Side-chain replacements in a minibinder against a Barrientosiimonas sigma factor

The starting design is a 67-residue, three-helix minibinder that lays its second helix across a mostly helical surface of an RNA polymerase sigma-70 factor (Sigma-E family) from Barrientosiimonas. All structures and binding outcomes here are computed, not measured.

Target: MSRATPTDRDLEELLRTYGGRLSALAWSLTGHRQDAEDLLQETFAQAIHRWERVVASRSVGAYLRTMMVNQFLTGRRRAASREVVSDAAVRDHEEAVVVDLDAAWTRDHLVRLVTRLPPRQRAVVVLRYLEELSVTETAEALRMSTGAVRSNTHRALRSLRGELEPEEDGVVAPVAPTTA

Starting binder: MLEYYRKKYKKMDKEELKIQIFATNLYIVILEQAIKNSNDEFFRKYNKELLKLKKEILKILKKEYKK

A model of the two together, with the target as the first chain:
Amino acid sequence: MSRATPTDRDLEELLRTYGGRLSALAWSLTGHRQDAEDLLQETFAQAIHRWERVVASRSVGAYLRTMMVNQFLTGRRRAASREVVSDAAVRDHEEAVVVDLDAAWTRDHLVRLVTRLPPRQRAVVVLRYLEELSVTETAEALRMSTGAVRSNTHRALRSLRGELEPEEDGVVAPVAPTTA
Amino acid sequence: MLEYYRKKYKKMDKEELKIQIFATNLYIVILEQAIKNSNDEFFRKYNKELLKLKKEILKILKKEYKK
């Protein structure tokens, strides 16, 4: 019935239900606020274009998530994200206590670690651990075999474990990358 | 709600919990920045509710990790 085009109320409900998580997903995938906003906007534009399929899907959230991830992967194949670092502000310990040190390093370290992963590995980590999808759900979303999901997960976790091993005792800061 | 997450995380070993803690911290940072930088009251309200949930989940995760 209401299948060709969403009403304003439909769009408001979509944003209310999925907007926050989709925005966070976009940011997790791109590592840059502007790219995340563009990705989110493109996803909603596509949802409007394919409204019939969105409302007929078994899960609107899953459908939107798949749209976003596939748009991210397609975009990364072309651009290589020339502007990924443009305005990353480096701050001088504005207001850090011991607990905030944990939070502060988590922000910069997490973003840096995830954005260094190749796009497919990044998508797998984000879906498996931020979205907490199963291997099967992740495979469907990424149009990969479950074996490819497991392989990409393993590779990504090995890369992240190399960054995380120093903190298993909490002795050293989680990062010790030798920048050239 | 939170019971779902408690049951899920009880089944995880320490390596898996550590990864999940990392991911949850990332989510919290993202949400805090989105709340701070958003002019849209709708968006801020939804992100604040999600942020509350993720902070509770982080507490659950840390508790499981310390066991």

On helix 2, binder Ile19, Phe22, Ala23 and Leu26 cover a hydrophobic patch that includes target Leu110, Val114, Tyr129 and Leu130, while binder Ile30 meets target Trp27. From helix 1, Lys8 and Tyr9 make polar contacts with target Glu132.

The first variant, Q33L, replaces a helix 2 glutamine that grazes target Arg107. Versus the starting design, it is predicted to be the stronger binder and becomes the running best. Leu33 rests against target Trp27, whose indole ring probably suits a nonpolar neighbor.

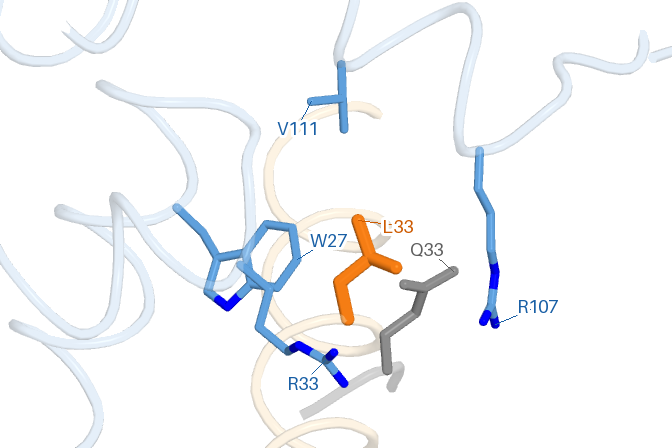
Q33L near target Trp27 and Arg107, with the old side chain gray, the new one orange and target residues blue. Here and below, any dashes link polar atoms that lie close in one sampled model; only those that persist from model to model count as bonds in the text.

K18Y replaces a helix 2 lysine that just reaches target Leu164. This variant is modelled as a weaker binder than the running best and is dropped. Tyr18 finds target Val99, but that may not repay losing a flexible, charged side chain.

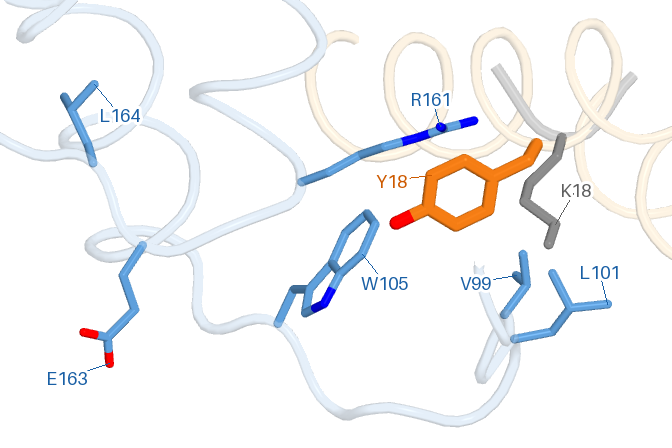
K18Y near target Val99 and Leu164.

Y27F removes the hydroxyl from a helix 2 tyrosine lying against target Leu130. When it is applied, binding is expected to weaken greatly, so Tyr27 stays. Phe27 touches target Ser28, Val126, Tyr129 and Leu130, but binder Gln20 and Asn47 lose their hydrogen bonds to the target backbone. The added packing seems to come at the expense of polar anchoring.

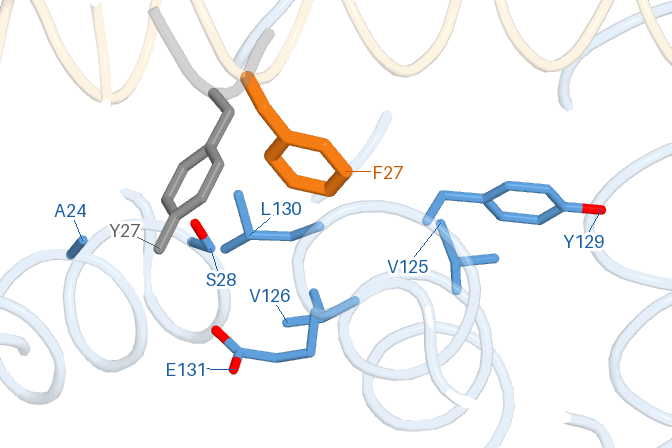
Y27F near target Ser28, Val126, Tyr129 and Leu130.

A23F enlarges an alanine in the middle of helix 2 that contacts target Tyr129. The calculations indicate that it strongly favors complex formation, and it is carried forward. The ring reaches target Val125, Tyr129, Leu130, Leu157 and Leu160, apparently filling a hydrophobic pocket that a methyl group leaves empty.

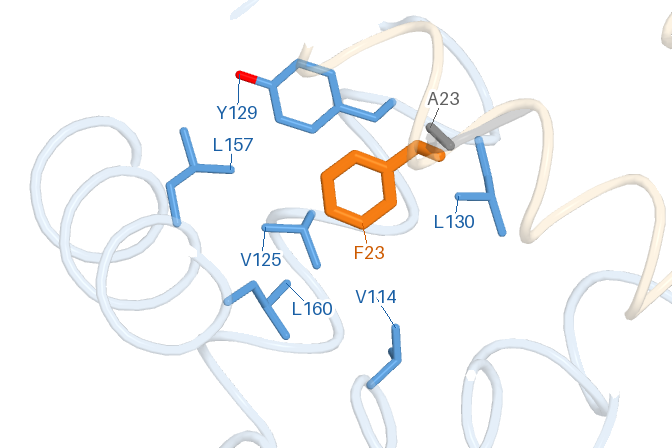
A23F near target Val125, Tyr129, Leu130, Leu157 and Leu160.

F23L exchanges that ring, with its pocket contacts, for a branched aliphatic side chain. Versus the running best, this is predicted to be a much weaker binder, so Phe23 stays. Leu23 retains only target Tyr129, and binder Lys8 and Tyr9 let go of target Glu132. Hydrophobicity alone seems insufficient without the ring's size and shape.

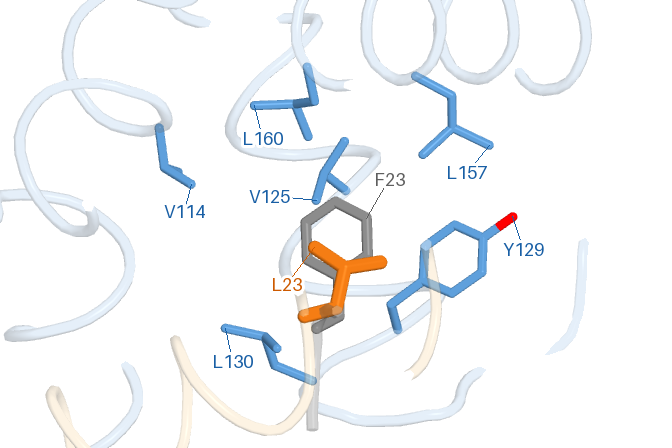
F23L near target Val125, Tyr129 and Leu157.

F42L alters a helix 3 phenylalanine resting on target Arg16. The variant is modelled as a stronger binder and becomes the running best. Leu42 still meets that arginine, but the binder shifts: its Glu16 hydrogen-bonds to target Tyr129, and its Phe23 trades target Leu157 and Leu160 for Val126. The benefit may come from this reseating.

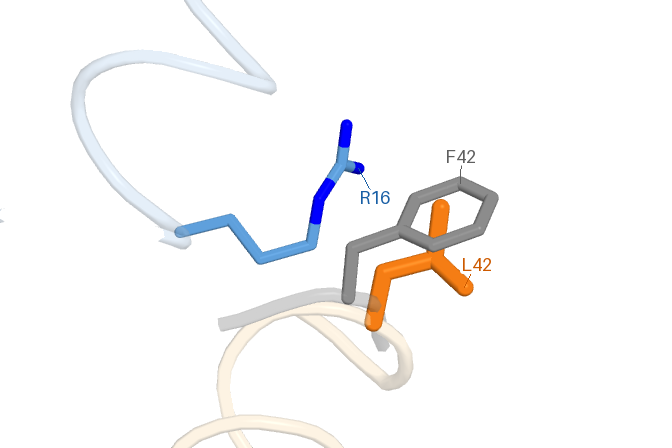
F42L near target Arg16, with the old binder laid onto the new pose.

E49K reverses a helix 3 charge that has no lasting contact with the target. With it applied, predicted binding is about unchanged, and Glu49 stays. Lys49 finds no partner either, which probably explains the indifference.

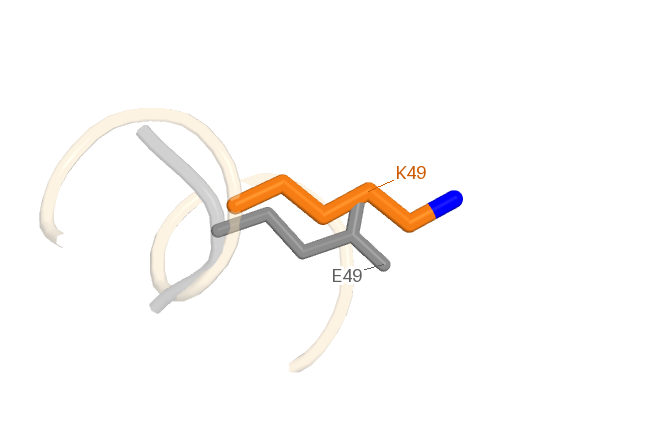
E49K, with no target residue close enough to draw.

Y65F takes the hydroxyl off a helix 3 tyrosine lying on target Pro166. The calculations indicate a roughly neutral effect on complex formation, and it is not kept. Phe65 holds the same proline, suggesting that the ring suffices for this contact.

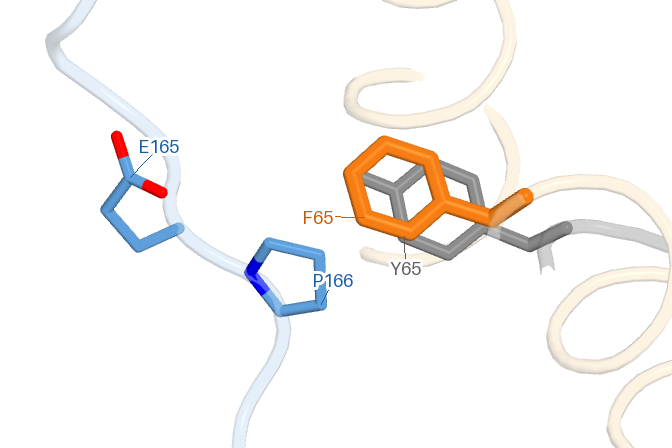
Y65F near target Glu165 and Pro166.

Q20R/F23A/I30V changes three helix 2 positions. Gln20 hydrogen-bonds to the backbone of target Tyr129, Phe23 occupies the pocket, and Ile30 touches target Ser23, Ala24 and Trp27. Versus the running best, this variant is predicted to bind far more weakly and is discarded. It cannot be placed reliably on the target. Lost packing is a plausible cause, but this variant alone cannot apportion blame.

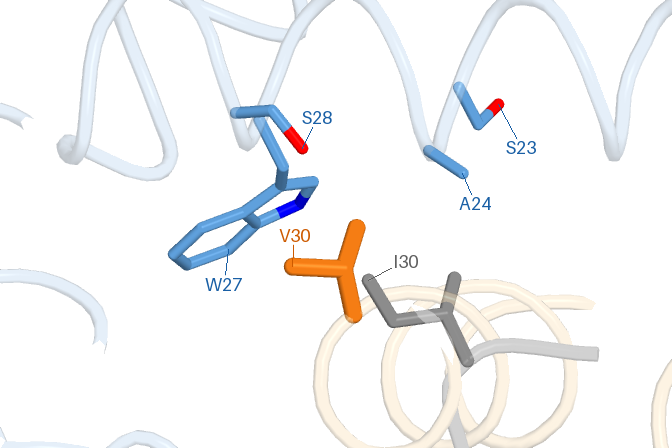
The I30V replacement near target Ser23, Ala24 and Trp27.

K54Y replaces a helix 3 lysine in marginal contact with target Glu132. The variant is modelled as a much weaker binder than the running best, so Lys54 stays. Tyr54 only brushes target Arg21, and the binder moves, losing the bond from its Glu16 to target Tyr129. Removing a positive charge near the target glutamate may matter, though such light contacts hardly explain so large an effect.

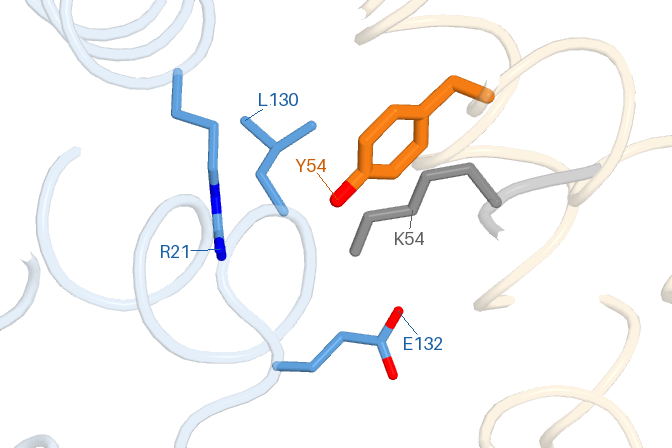
K54Y near target Arg21 and Glu132.

F23A, now alone, removes the ring touching target Leu113, Val125, Val126, Tyr129 and Leu130. When it is applied, binding is expected to weaken sharply, and it is rejected. Ala23 reaches only target Tyr129 and the binder shifts, consistent with a vacated pocket. This replacement could by itself account for the earlier triple's result.

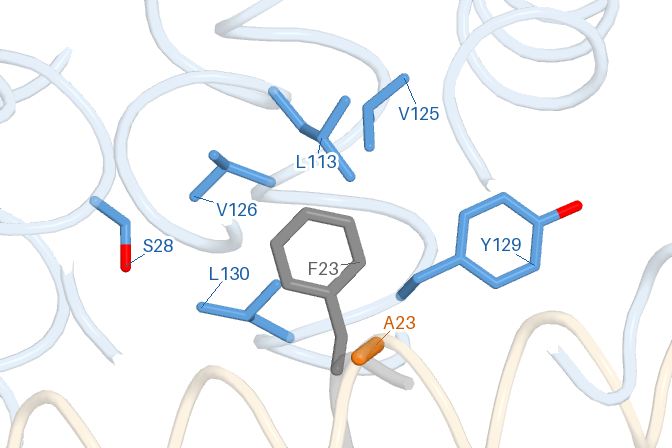
F23A near target Leu113, Val125, Val126, Tyr129 and Leu130.

Y5N/Y9K/Y65V replaces three tyrosines: on helix 1, Tyr5 leans on target Glu132 and Tyr9 hydrogen-bonds to it, while Tyr65 on helix 3 covers target Pro166. The calculations indicate that the set disfavors complex formation, and it is dropped. None of the new residues holds a contact, and the shifted binder also loses its Lys8 salt bridge. Peripheral anchoring probably suffers, though the individual effects cannot be separated.

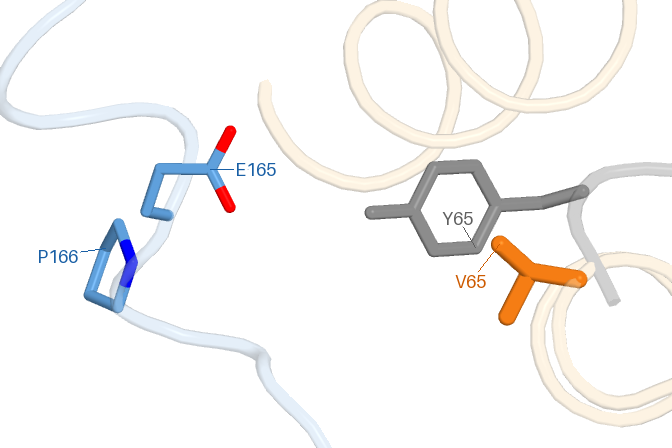
The Y65V replacement near target Glu165 and Pro166.

F23G removes the entire side chain from the pocket around target Val125 and Tyr129. Versus the running best, this is predicted to be a far weaker binder and is set aside. No dependable bound arrangement emerges. Glycine presumably leaves the pocket empty and may also loosen helix 2.

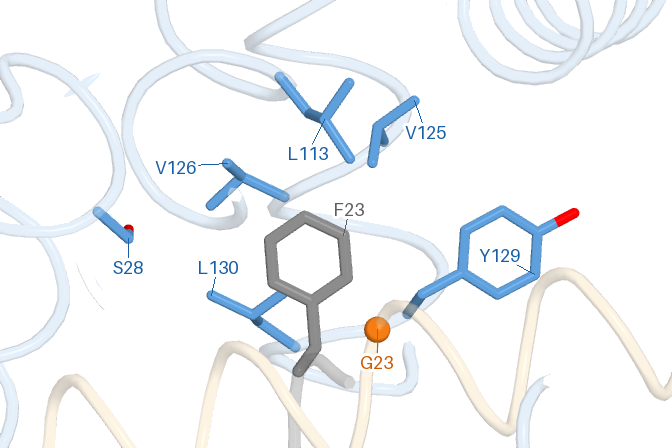
F23G near target Val125, Tyr129 and Leu130.

L31M lengthens a helix 2 leucine sitting against target Gly20. The variant is modelled as a much weaker binder, so Leu31 stays. Met31 touches target Gly20 and Ala24, but the binder moves, parting its Glu16 from target Tyr129 and its Leu33 from target Leu101. Perhaps the longer chain fits poorly where the helices approach closely, though the contacts leave the size of the loss unexplained.

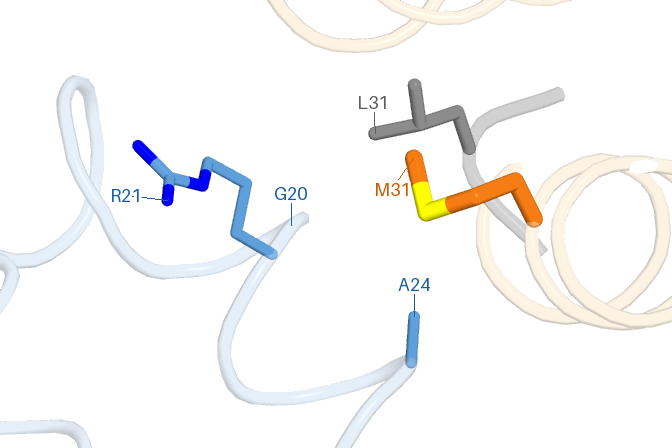
L31M near target Gly20 and Ala24.

L26K puts a charge on helix 2 where leucine contacts target Ser28 and Leu110. When it is applied, binding is expected to weaken, and Leu26 is retained. Lys26 lies along target Ser28, Trp105 and Val111, where its amine probably sheds water without a compensating negative charge.

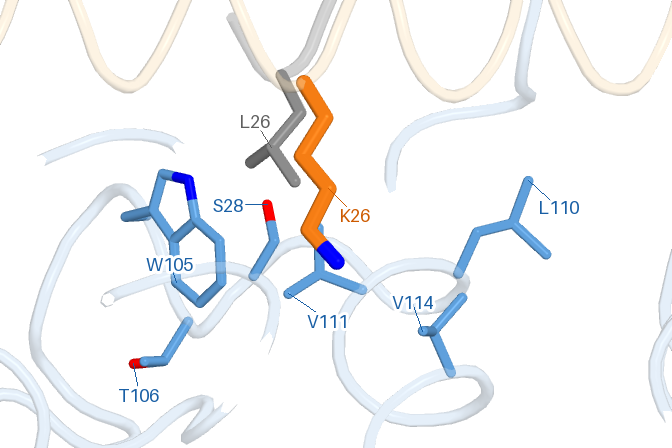
L26K near target Ser28, Trp105, Leu110 and Val111.

N25K/A34V/L42Y spans helices 2 and 3. Binder Asn25 skims target Trp105, binder Ala34 has no persistent partner, and binder Leu42 rests on target Arg16. The calculations indicate that the combination favors complex formation, and it is kept. In a shifted pose, Lys25 has no stable contact, Val34 meets target Trp27, and Tyr42 both lies against target Arg16 and hydrogen-bonds to it. Binder Phe23 also regains target Leu157 and Leu160. The new packing and hydrogen bond may both help, but no single replacement can be credited.

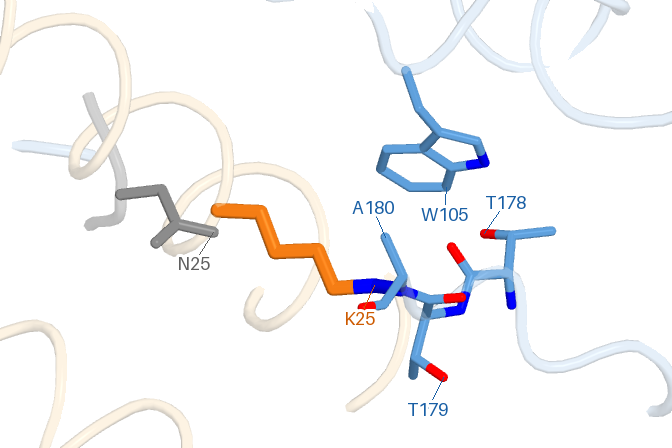
The N25K replacement near target Trp105 and Thr178.

The overall best design carries A23F/N25K/Q33L/A34V/F42Y and is predicted to bind far better than the start, with a confidently modelled interface.

Final binder: MLEYYRKKYKKMDKEELKIQIFFTKLYIVILELVIKNSNDEYFRKYNKELLKLKKEILKILKKEYKK

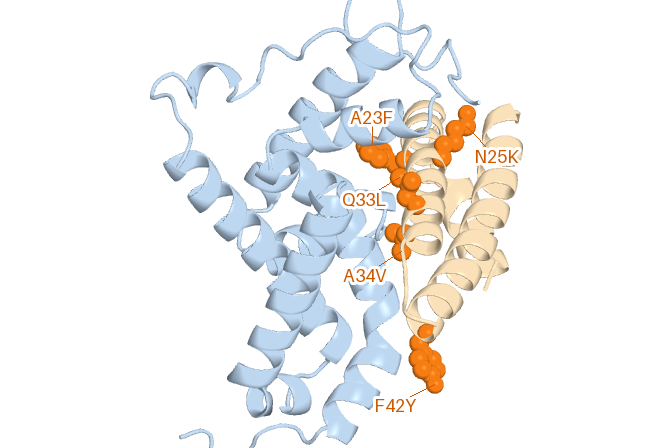
The final complex, with the target pale blue, the binder pale orange and side chains that differ from the start as orange spheres.

Above all, the predictions favor phenylalanine at binder position 23, in the pocket around target Val125, Tyr129 and Leu130. Leucine, alanine and glycine all fare far worse there. The rest of helix 2's contact face is largely nonpolar, with Ile19, Phe22 and Leu26 near the pocket and Ile30, Leu33 and Val34 around target Trp27.

Around that core, the favored design keeps polar anchors: binder Lys8, Tyr9 and Lys54 at target Glu132, binder Lys18 at target Glu165, binder Tyr42 at target Arg16, and binder Gln20 and Asn47 on the target backbone. On the binder, the predictions argue against lysine at 26, phenylalanine at 27, methionine at 31, tyrosine at 18 or 54, and removing the three peripheral tyrosines together.